Target: cyclase/dehydrase from Alphaproteobacteria

Target sequence: MFRYAVHRPLPFAVEDVFDLVADVERYPEFVPGWISARVVARSENAYGTDQTVRMRFLRQNFRTLTTLMPYEAIDVTASQPPFRRLTILWRFRRQENGSFVSLEFLCEMRSRTLQALLNRFGPEDVEAMISAFEHRAREILPRRA

Starting minibinder sequence: QKFRKLTKEEKKELMKIAKKGIKKASKKVKKALESGKSDGSGSITEEEIQDFKDAMKLLKFVEKEEKQ

Predicted structure:
Amino acid sequence: MFRYAVHRPLPFAVEDVFDLVADVERYPEFVPGWISARVVARSENAYGTDQTVRMRFLRQNFRTLTTLMPYEAIDVTASQPPFRRLTILWRFRRQENGSFVSLEFLCEMRSRTLQALLNRFGPEDVEAMISAFEHRAREILPRRA
Amino acid sequence: QKFRKLTKEEKKELMKIAKKGIKKASKKVKKALESGKSDGSGSITEEEIQDFKDAMKLLKFVEKEEKQ
């Protein structure tokens, strides 16, 4: 089991950061390792996404379920290969001059080799992921002064 | 959207992970072949096959990275 959490105070409105994270089809533009993403099923506050991701060194194709709790939380789950269990928990809290964003990444791989890769490089990759969102936000979102 | 280049030490670590996965799978295949003629308790699971495939892919990746 790999488990890692990161947090960022950001000078952007909660709604804007939430919408940035929820727009998974844009991830290939800025998230390291994301090759493609396509929403394939949708309901009011949930959608499925088919994606291809290079996990540092190995390309993986998989489908995730995303559940939206507008402006509070985004939960991403998967249980199909390569994952035995994937859970990504995004949390958003309002602050006076922006937002506080939390990301918790929990992952059990079906392959021992992929689990070893994730255990070794996963912390850096999760840090890189939230940093990519921070960088993208600075490029496209209005700041809360 | 690419990760940073691997250090020499990181390539060494990846090689070790790949070789360990290959070695474990090779032992499992050999054990299954030796016991599989008389019982199925030593059979290879789909997860073990996938682990071997992942280890082989990682090995090939690290070898390719060294040639570039």
């Amino acid at each position: 089991m790999f488990r890692y959490a990161v947090h960022r105070p950001l000078p952007f409105a909660v709604e804007d950061v939430f919408d940035l994270v929820a727009d998974v089809e844009r991830y290939p533009e800025f998230v390291p390792g994301w090759i493609s993403a396509r929403v394939v099923a949708r309901s009011e506050n949930a959608y499925g996404t088919d994606q291809t991701v290079r996990m540092r060194f190995l390309r993986q194709n998989f489908r995730t379920l995303t559940t939206l709790m507008p402006y509070e939380a985004i939960d991403v789950t998967a249980s199909q290969p390569p994952f035995r269990r994937l859970t990504i928990l995004w949390r958003f809290r309002r602050q006076e001059n922006g937002s506080f964003v939390s990301l918790e990444f929990l992952c059990e791989m079906r392959s021992r080799t992929l689990q070893a890769l994730l255990n070794r490089f996963g912390p850096e990759d999760v840090e890189a992921m939230i940093s990519a969102f921070e960088h993208r936000a600075r490029e496209i979102l209005p700041r809360r002064a | 959207q690419k990760f940073r280049k691997l250090t020499k030490e990181e390539k060494k670590e990846l090689m070790k992970i790949a070789k360990k996965g290959i070695k474990k799978a090779s032992k499992k295949v050999k054990k299954a072949l030796e016991s599989g003629k008389s019982d199925g308790s030593g059979s290879i699971t789909e997860e073990e096959i996938q682990d071997f495939k992942d280890a082989m892919k990682l090995l090939k990746f690290v070898e390719k990275e060294e040639k570039q």

All structures were computed, and each substitution's effect was inferred from a prediction of the interface rather than measured.

## Mutant 1: Phe61 to Tyr

Changing binder Phe61 to Tyr, in helix 2, was predicted to be tolerated. Either ring lay against target Phe57, and the added hydroxyl found no hydrogen-bond partner on the target. The starting design remained the parent sequence, the best so far and the basis for the next mutant.

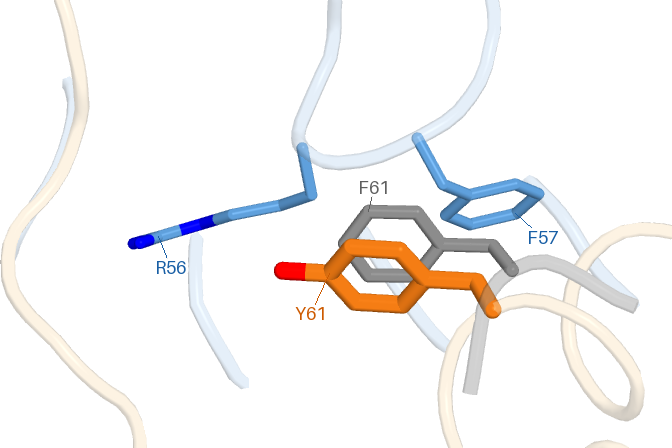
Binder Phe61 to Tyr beside target Arg56 and Phe57, with the old side chain gray, the new one orange and target residues blue. The close-ups each come from a single predicted structure, whose polar contacts are dashed; the text counts only contacts that most of the models share.

## Mutant 2: Gln1 to Asn

The calculation was indifferent to Gln1 to Asn in the binder's N-terminal loop. Gln1 had rested along target Glu29 through Pro32 and hydrogen-bonded to the Glu29 backbone. The shorter Asn bonded instead to the backbone of target Pro28 and Trp34, while keeping the main-chain hydrogen bond with Gly33. The exchange appeared even, and Gln1 stayed.

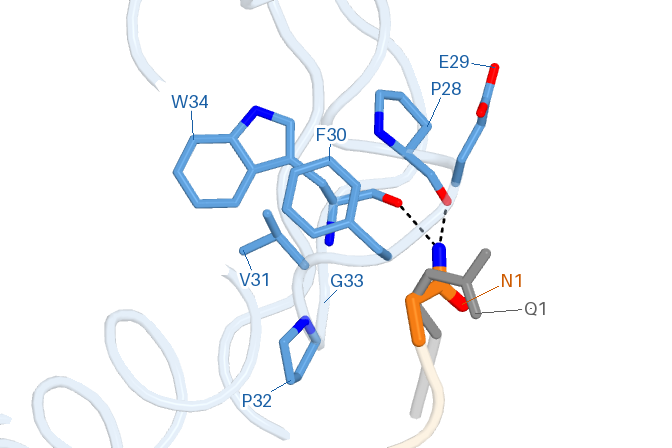
Binder Gln1 to Asn, with target residues Pro28 through Trp34.

## Mutant 3: Glu13 to Leu

Glu13 to Leu, in binder helix 1, was disfavored by the calculation. Leu still touched target Arg120 but could not reproduce the glutamate's salt bridge to it, which probably contributed to the decline. Binder Leu6 also lost contact with target Phe57. The substitution was dropped.

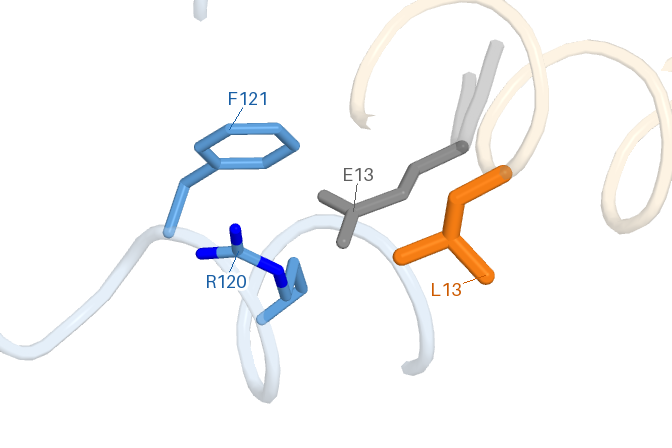
Binder Glu13 to Leu, near target Arg120 and Phe121.

## Mutant 4: Arg4 to Tyr

In the binder's N-terminal loop, Arg4 to Tyr was predicted to be damaging. Arg4 had formed a salt bridge with target Glu124 while sitting near the like charge of target Arg56. Tyr packed against Arg56 but gave up the bridge, and binder Gln1 lost its packing with target Phe30, Val31 and Pro32. These losses apparently outweighed any relief from repulsion, and Arg4 was retained.

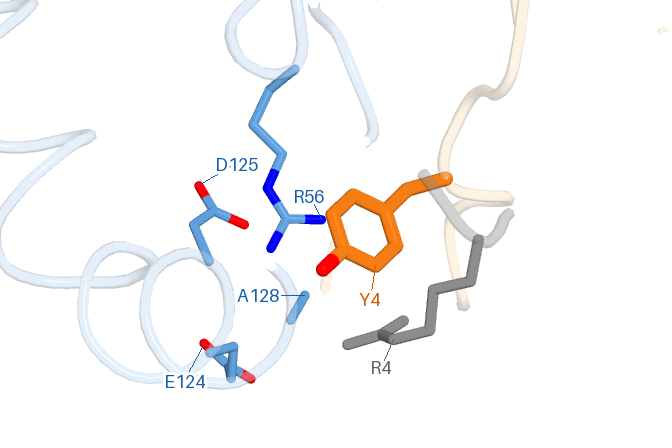
Binder Arg4 to Tyr, among target Arg56, Glu124, Asp125 and Ala128.

## Mutant 5: Glu13 to Arg

The calculation strongly disfavored Glu13 to Arg in binder helix 1. The mutant could not be placed reliably on the target, so its contacts were unknown. A plausible cause was that reversing the charge turned the salt bridge with target Arg120 into a repulsion. The parent sequence was unchanged.

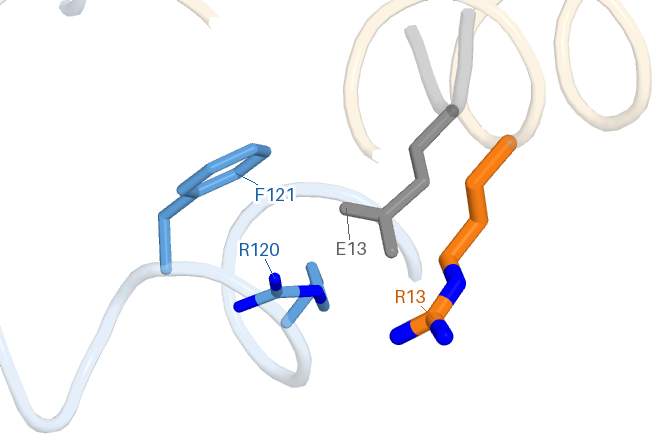
Binder Glu13 to Arg, with target Arg120 and Phe121.

## Mutant 6: Leu6 to Phe

Leu6 to Phe, in the binder loop leading into helix 1, was predicted to be advantageous. Leu had touched target Phe57, whereas Phe lay against target Arg56 and Phe121. An aromatic ring suits such neighbors, since it can associate with both an arginine and another ring.

Elsewhere, binder Arg4 gained a backbone hydrogen bond to target Arg56 and packing against Glu124. Target Phe57 lost its contact with binder Leu14 but acquired one with binder Lys57. The benefit may have reflected these adjustments as well as the ring's own contacts. Phe6 was carried forward in the new parent sequence.

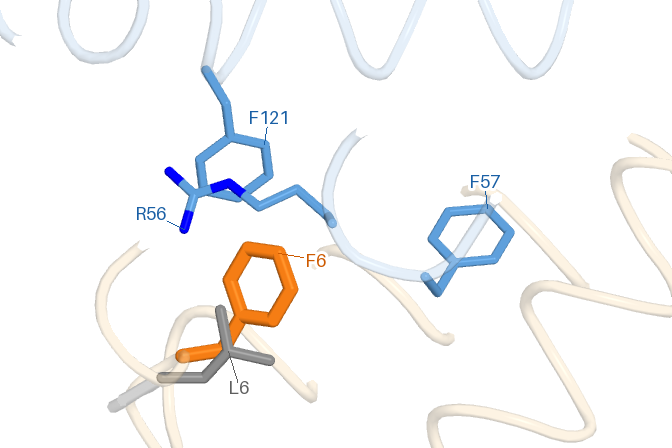
Binder Leu6 to Phe, among target Arg56, Phe57 and Phe121.

## Mutant 7: Leu14 to Phe

Within binder helix 1, Leu14 to Phe was predicted to be severely damaging. The ring kept leucine's contact with target Phe121 and also reached target Leu117. However, binder Phe6 came away from Phe121, and binder Arg4 lost its recently gained backbone hydrogen bond and packing. The bulkier residue may have competed with Phe6 for space and unsettled the loop. Leu14 was kept.

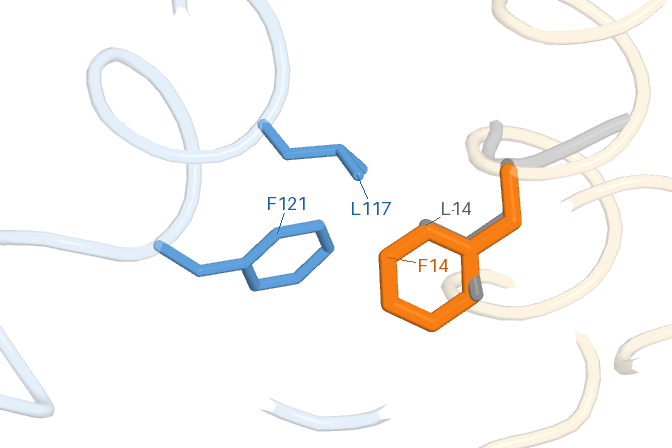
Binder Leu14 to Phe, beside target Leu117 and Phe121.

## Mutant 8: Gln1 to Asn

With Phe6 now present, binder Gln1 to Asn was again predicted to be tolerated. Asn traded glutamine's packing along target Glu29, Phe30 and Val31 for a hydrogen bond to the Pro28 backbone. The main-chain bond with target Gly33 persisted, suggesting that either amide could support this end of the loop. The parent sequence kept Gln1.

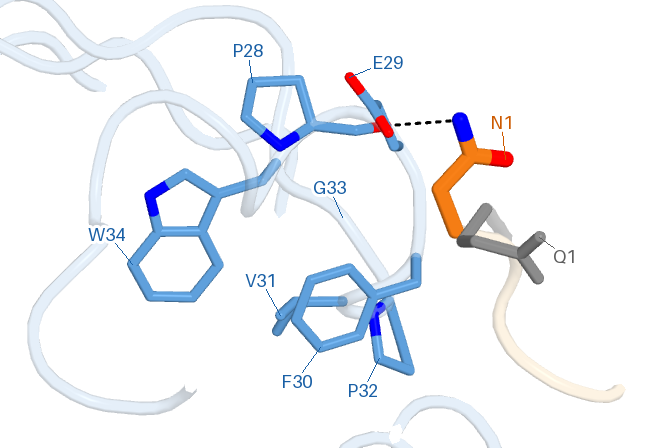
Binder Gln1 to Asn, alongside the target segment from Pro28 to Trp34.

## Mutant 9: Ile17 to Met

Ile17 to Met, in binder helix 1, was neither favored nor disfavored by the calculation. Ile had contacted target Ala116, and the longer Met extended to Leu117 and Arg120 as well. Packing elsewhere was gained at binder Glu47 and Asp51 and partly lost at Phe3 and Asp54. The wider reach brought no evident net benefit, and Ile17 remained.

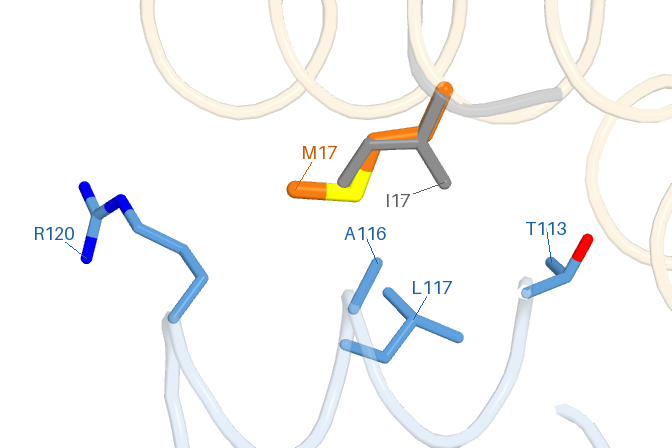
Binder Ile17 to Met, with target Thr113, Ala116, Leu117 and Arg120.

## Mutant 10: Asp54 to Tyr

In binder helix 2, Asp54 to Tyr was heavily disfavored. Asp had hydrogen-bonded to target Ser111 and fitted against Thr113 and Leu114, near the start of a target helix, where a small acidic group is often well suited. The prediction gave no dependable arrangement for the mutant complex, so crowding by the large ring was only a possible explanation. Asp54 stayed.

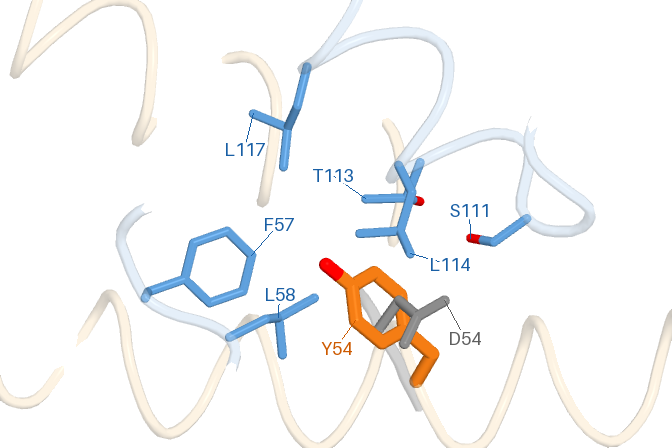
Binder Asp54 to Tyr, overlaid on the parent's pose near target Ser111, Thr113 and Leu114.

## Mutant 11: Glu47 to Lys

Glu47 to Lys, early in binder helix 2, was predicted to be highly damaging. The salt bridge with target Arg84 disappeared, and Lys sat near the positive charge of target Arg112. Exchanging attraction for repulsion was the likely cost, despite new packing between binder Asp54 and target Ser111. The mutant was set aside.

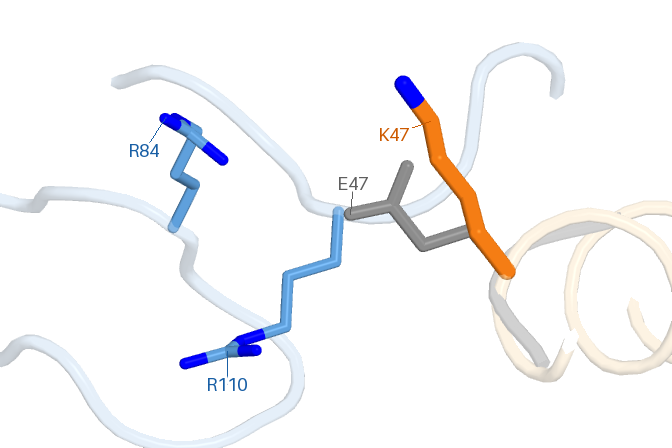
Binder Glu47 to Lys, with target Arg84 and Arg110.

## Mutant 12: Glu47 to Asp

Binder Glu47 to Asp made little difference to the calculation. The shorter acid preserved the salt bridge with target Arg84, and binder Asp51 gained packing against target Ser111. Charge therefore seemed to matter more here than side-chain length. Glu47 remained in the parent sequence.

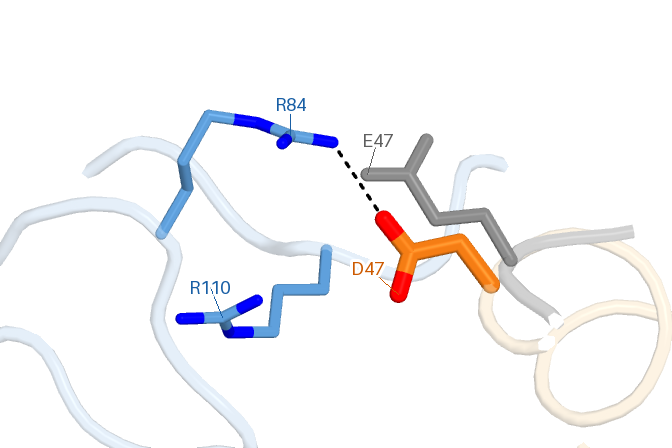
Binder Glu47 to Asp, with target Arg84 and Arg110.

## Mutant 13: Phe61 to Tyr

Repeated in the parent sequence containing Phe6, binder Phe61 to Tyr was predicted to be neutral. Tyr rested on target Phe57 just as Phe had, consistent with the ring supplying the contact and the hydroxyl adding little. The substitution was not adopted.

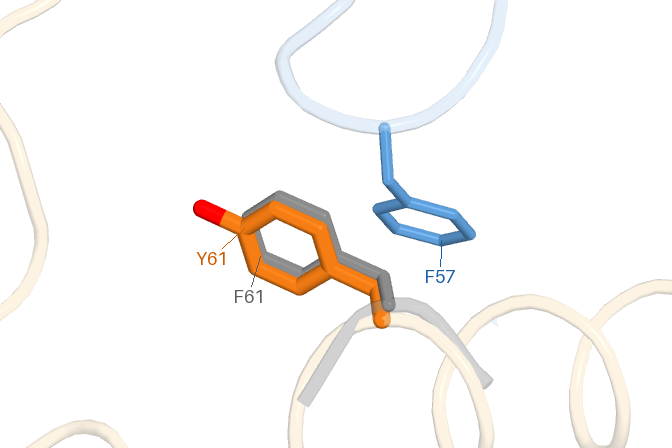
Binder Phe61 to Tyr, next to target Phe57.

## Mutant 14: Glu13 to Pro

The calculation disfavored Glu13 to Pro in binder helix 1. Pro stayed in contact with target Arg120 without a salt bridge, while binder Phe3 gained a contact with target Met55. Proline can distort a helix, but the loss of negative charge was the simplest explanation common to Leu, Arg and Pro here. Glu13 was retained.

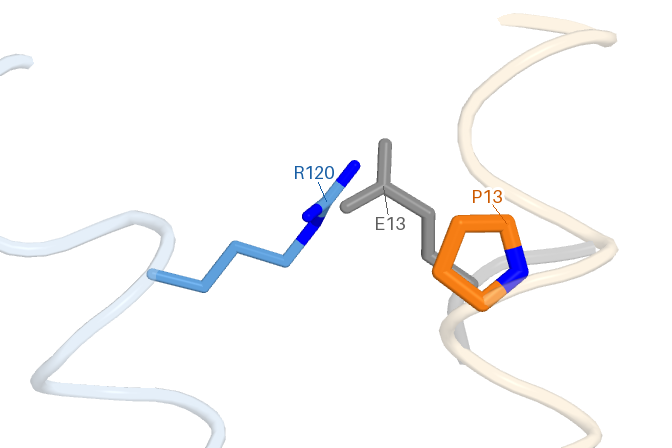
Binder Glu13 to Pro, beside target Arg120.

## Mutant 15: Glu47 to Tyr

Glu47 to Tyr, in binder helix 2, was predicted to be damaging. Tyr leaned on target Arg110 and hydrogen-bonded to it, but the salt bridge with target Arg84 was gone. Together with the Lys and Asp mutants, this suggested that the arginine-rich patch preferred an acid. The parent sequence stood.

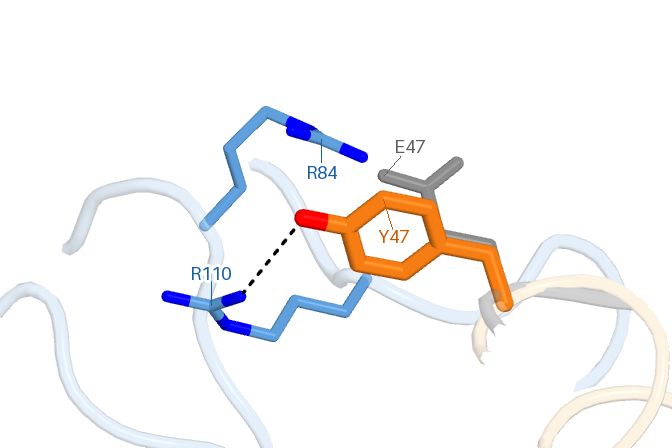
Binder Glu47 to Tyr, with target Arg84 and Arg110.

## Mutant 16: Lys24 to Arg

Lys24 to Arg, in binder helix 1, was favored by the calculation. Lys had merely placed a positive charge near target Arg112. Arg kept that like-charge pairing but also packed against Arg112 and hydrogen-bonded to target Thr113. Its flat guanidinium group can stack and donate hydrogen bonds in several directions, which may explain the gain. Arg24 was carried forward.

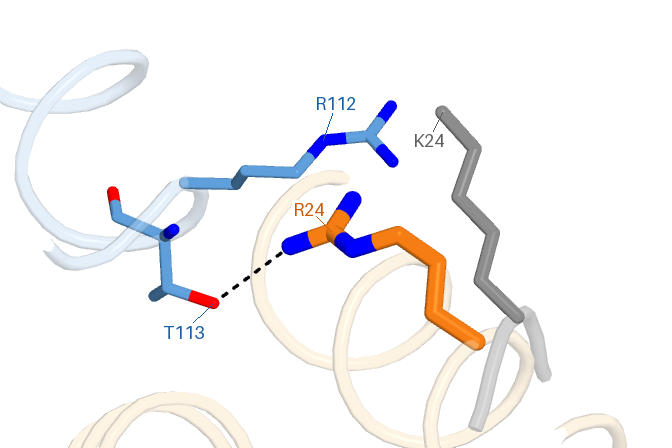
Binder Lys24 to Arg, beside target Arg112 and Thr113.

## Final design

The best design combined Leu6 to Phe with Lys24 to Arg. The calculation favored it strongly over the starting sequence, and its interface was predicted with confidence.

Final sequence: QKFRKFTKEEKKELMKIAKKGIKRASKKVKKALESGKSDGSGSITEEEIQDFKDAMKLLKFVEKEEKQ

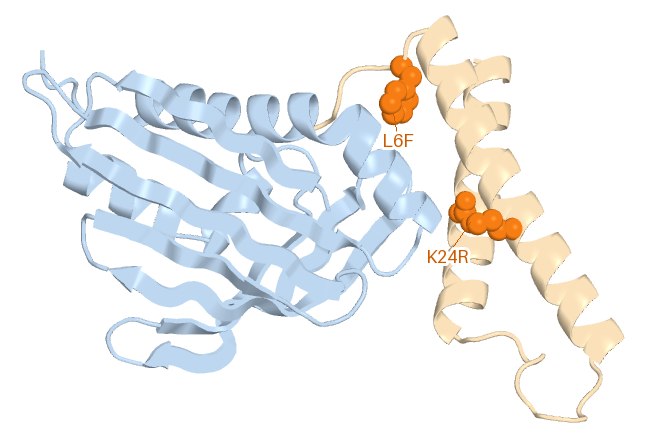
The whole final complex, with the target pale blue, the binder pale orange and the substituted side chains, Phe6 and Arg24, as orange spheres.

## What the predictions favored

The predictions favored acidic binder residues facing the target's arginines: Glu13 opposite Arg120, and Glu or Asp at position 47 opposite Arg84. Binder Asp51 and Asp54 supplied hydrogen bonds around target Ser111 and Thr113, although Asp51 was never varied. Arginine suited binder positions 4 and 24 despite nearby positive charges, probably because each found a partner, target Glu124 and Thr113 respectively.

Against target Phe121, the preferred binder pair was an aromatic Phe6 and a smaller Leu14. Binder Lys57, Leu58 and Phe61 covered target Phe57, while binder Gln1 and Phe3 lay along the target loop around Gly33. There was latitude in the binder for Gln or Asn at position 1, Ile or Met at 17, and Phe or Tyr at 61.

The predictions argued against removing the binder's salt-bridging charges at positions 4, 13 and 47. They argued most strongly against reversing the charge at 13 or 47, and against placing a bulky ring at 14 or 54.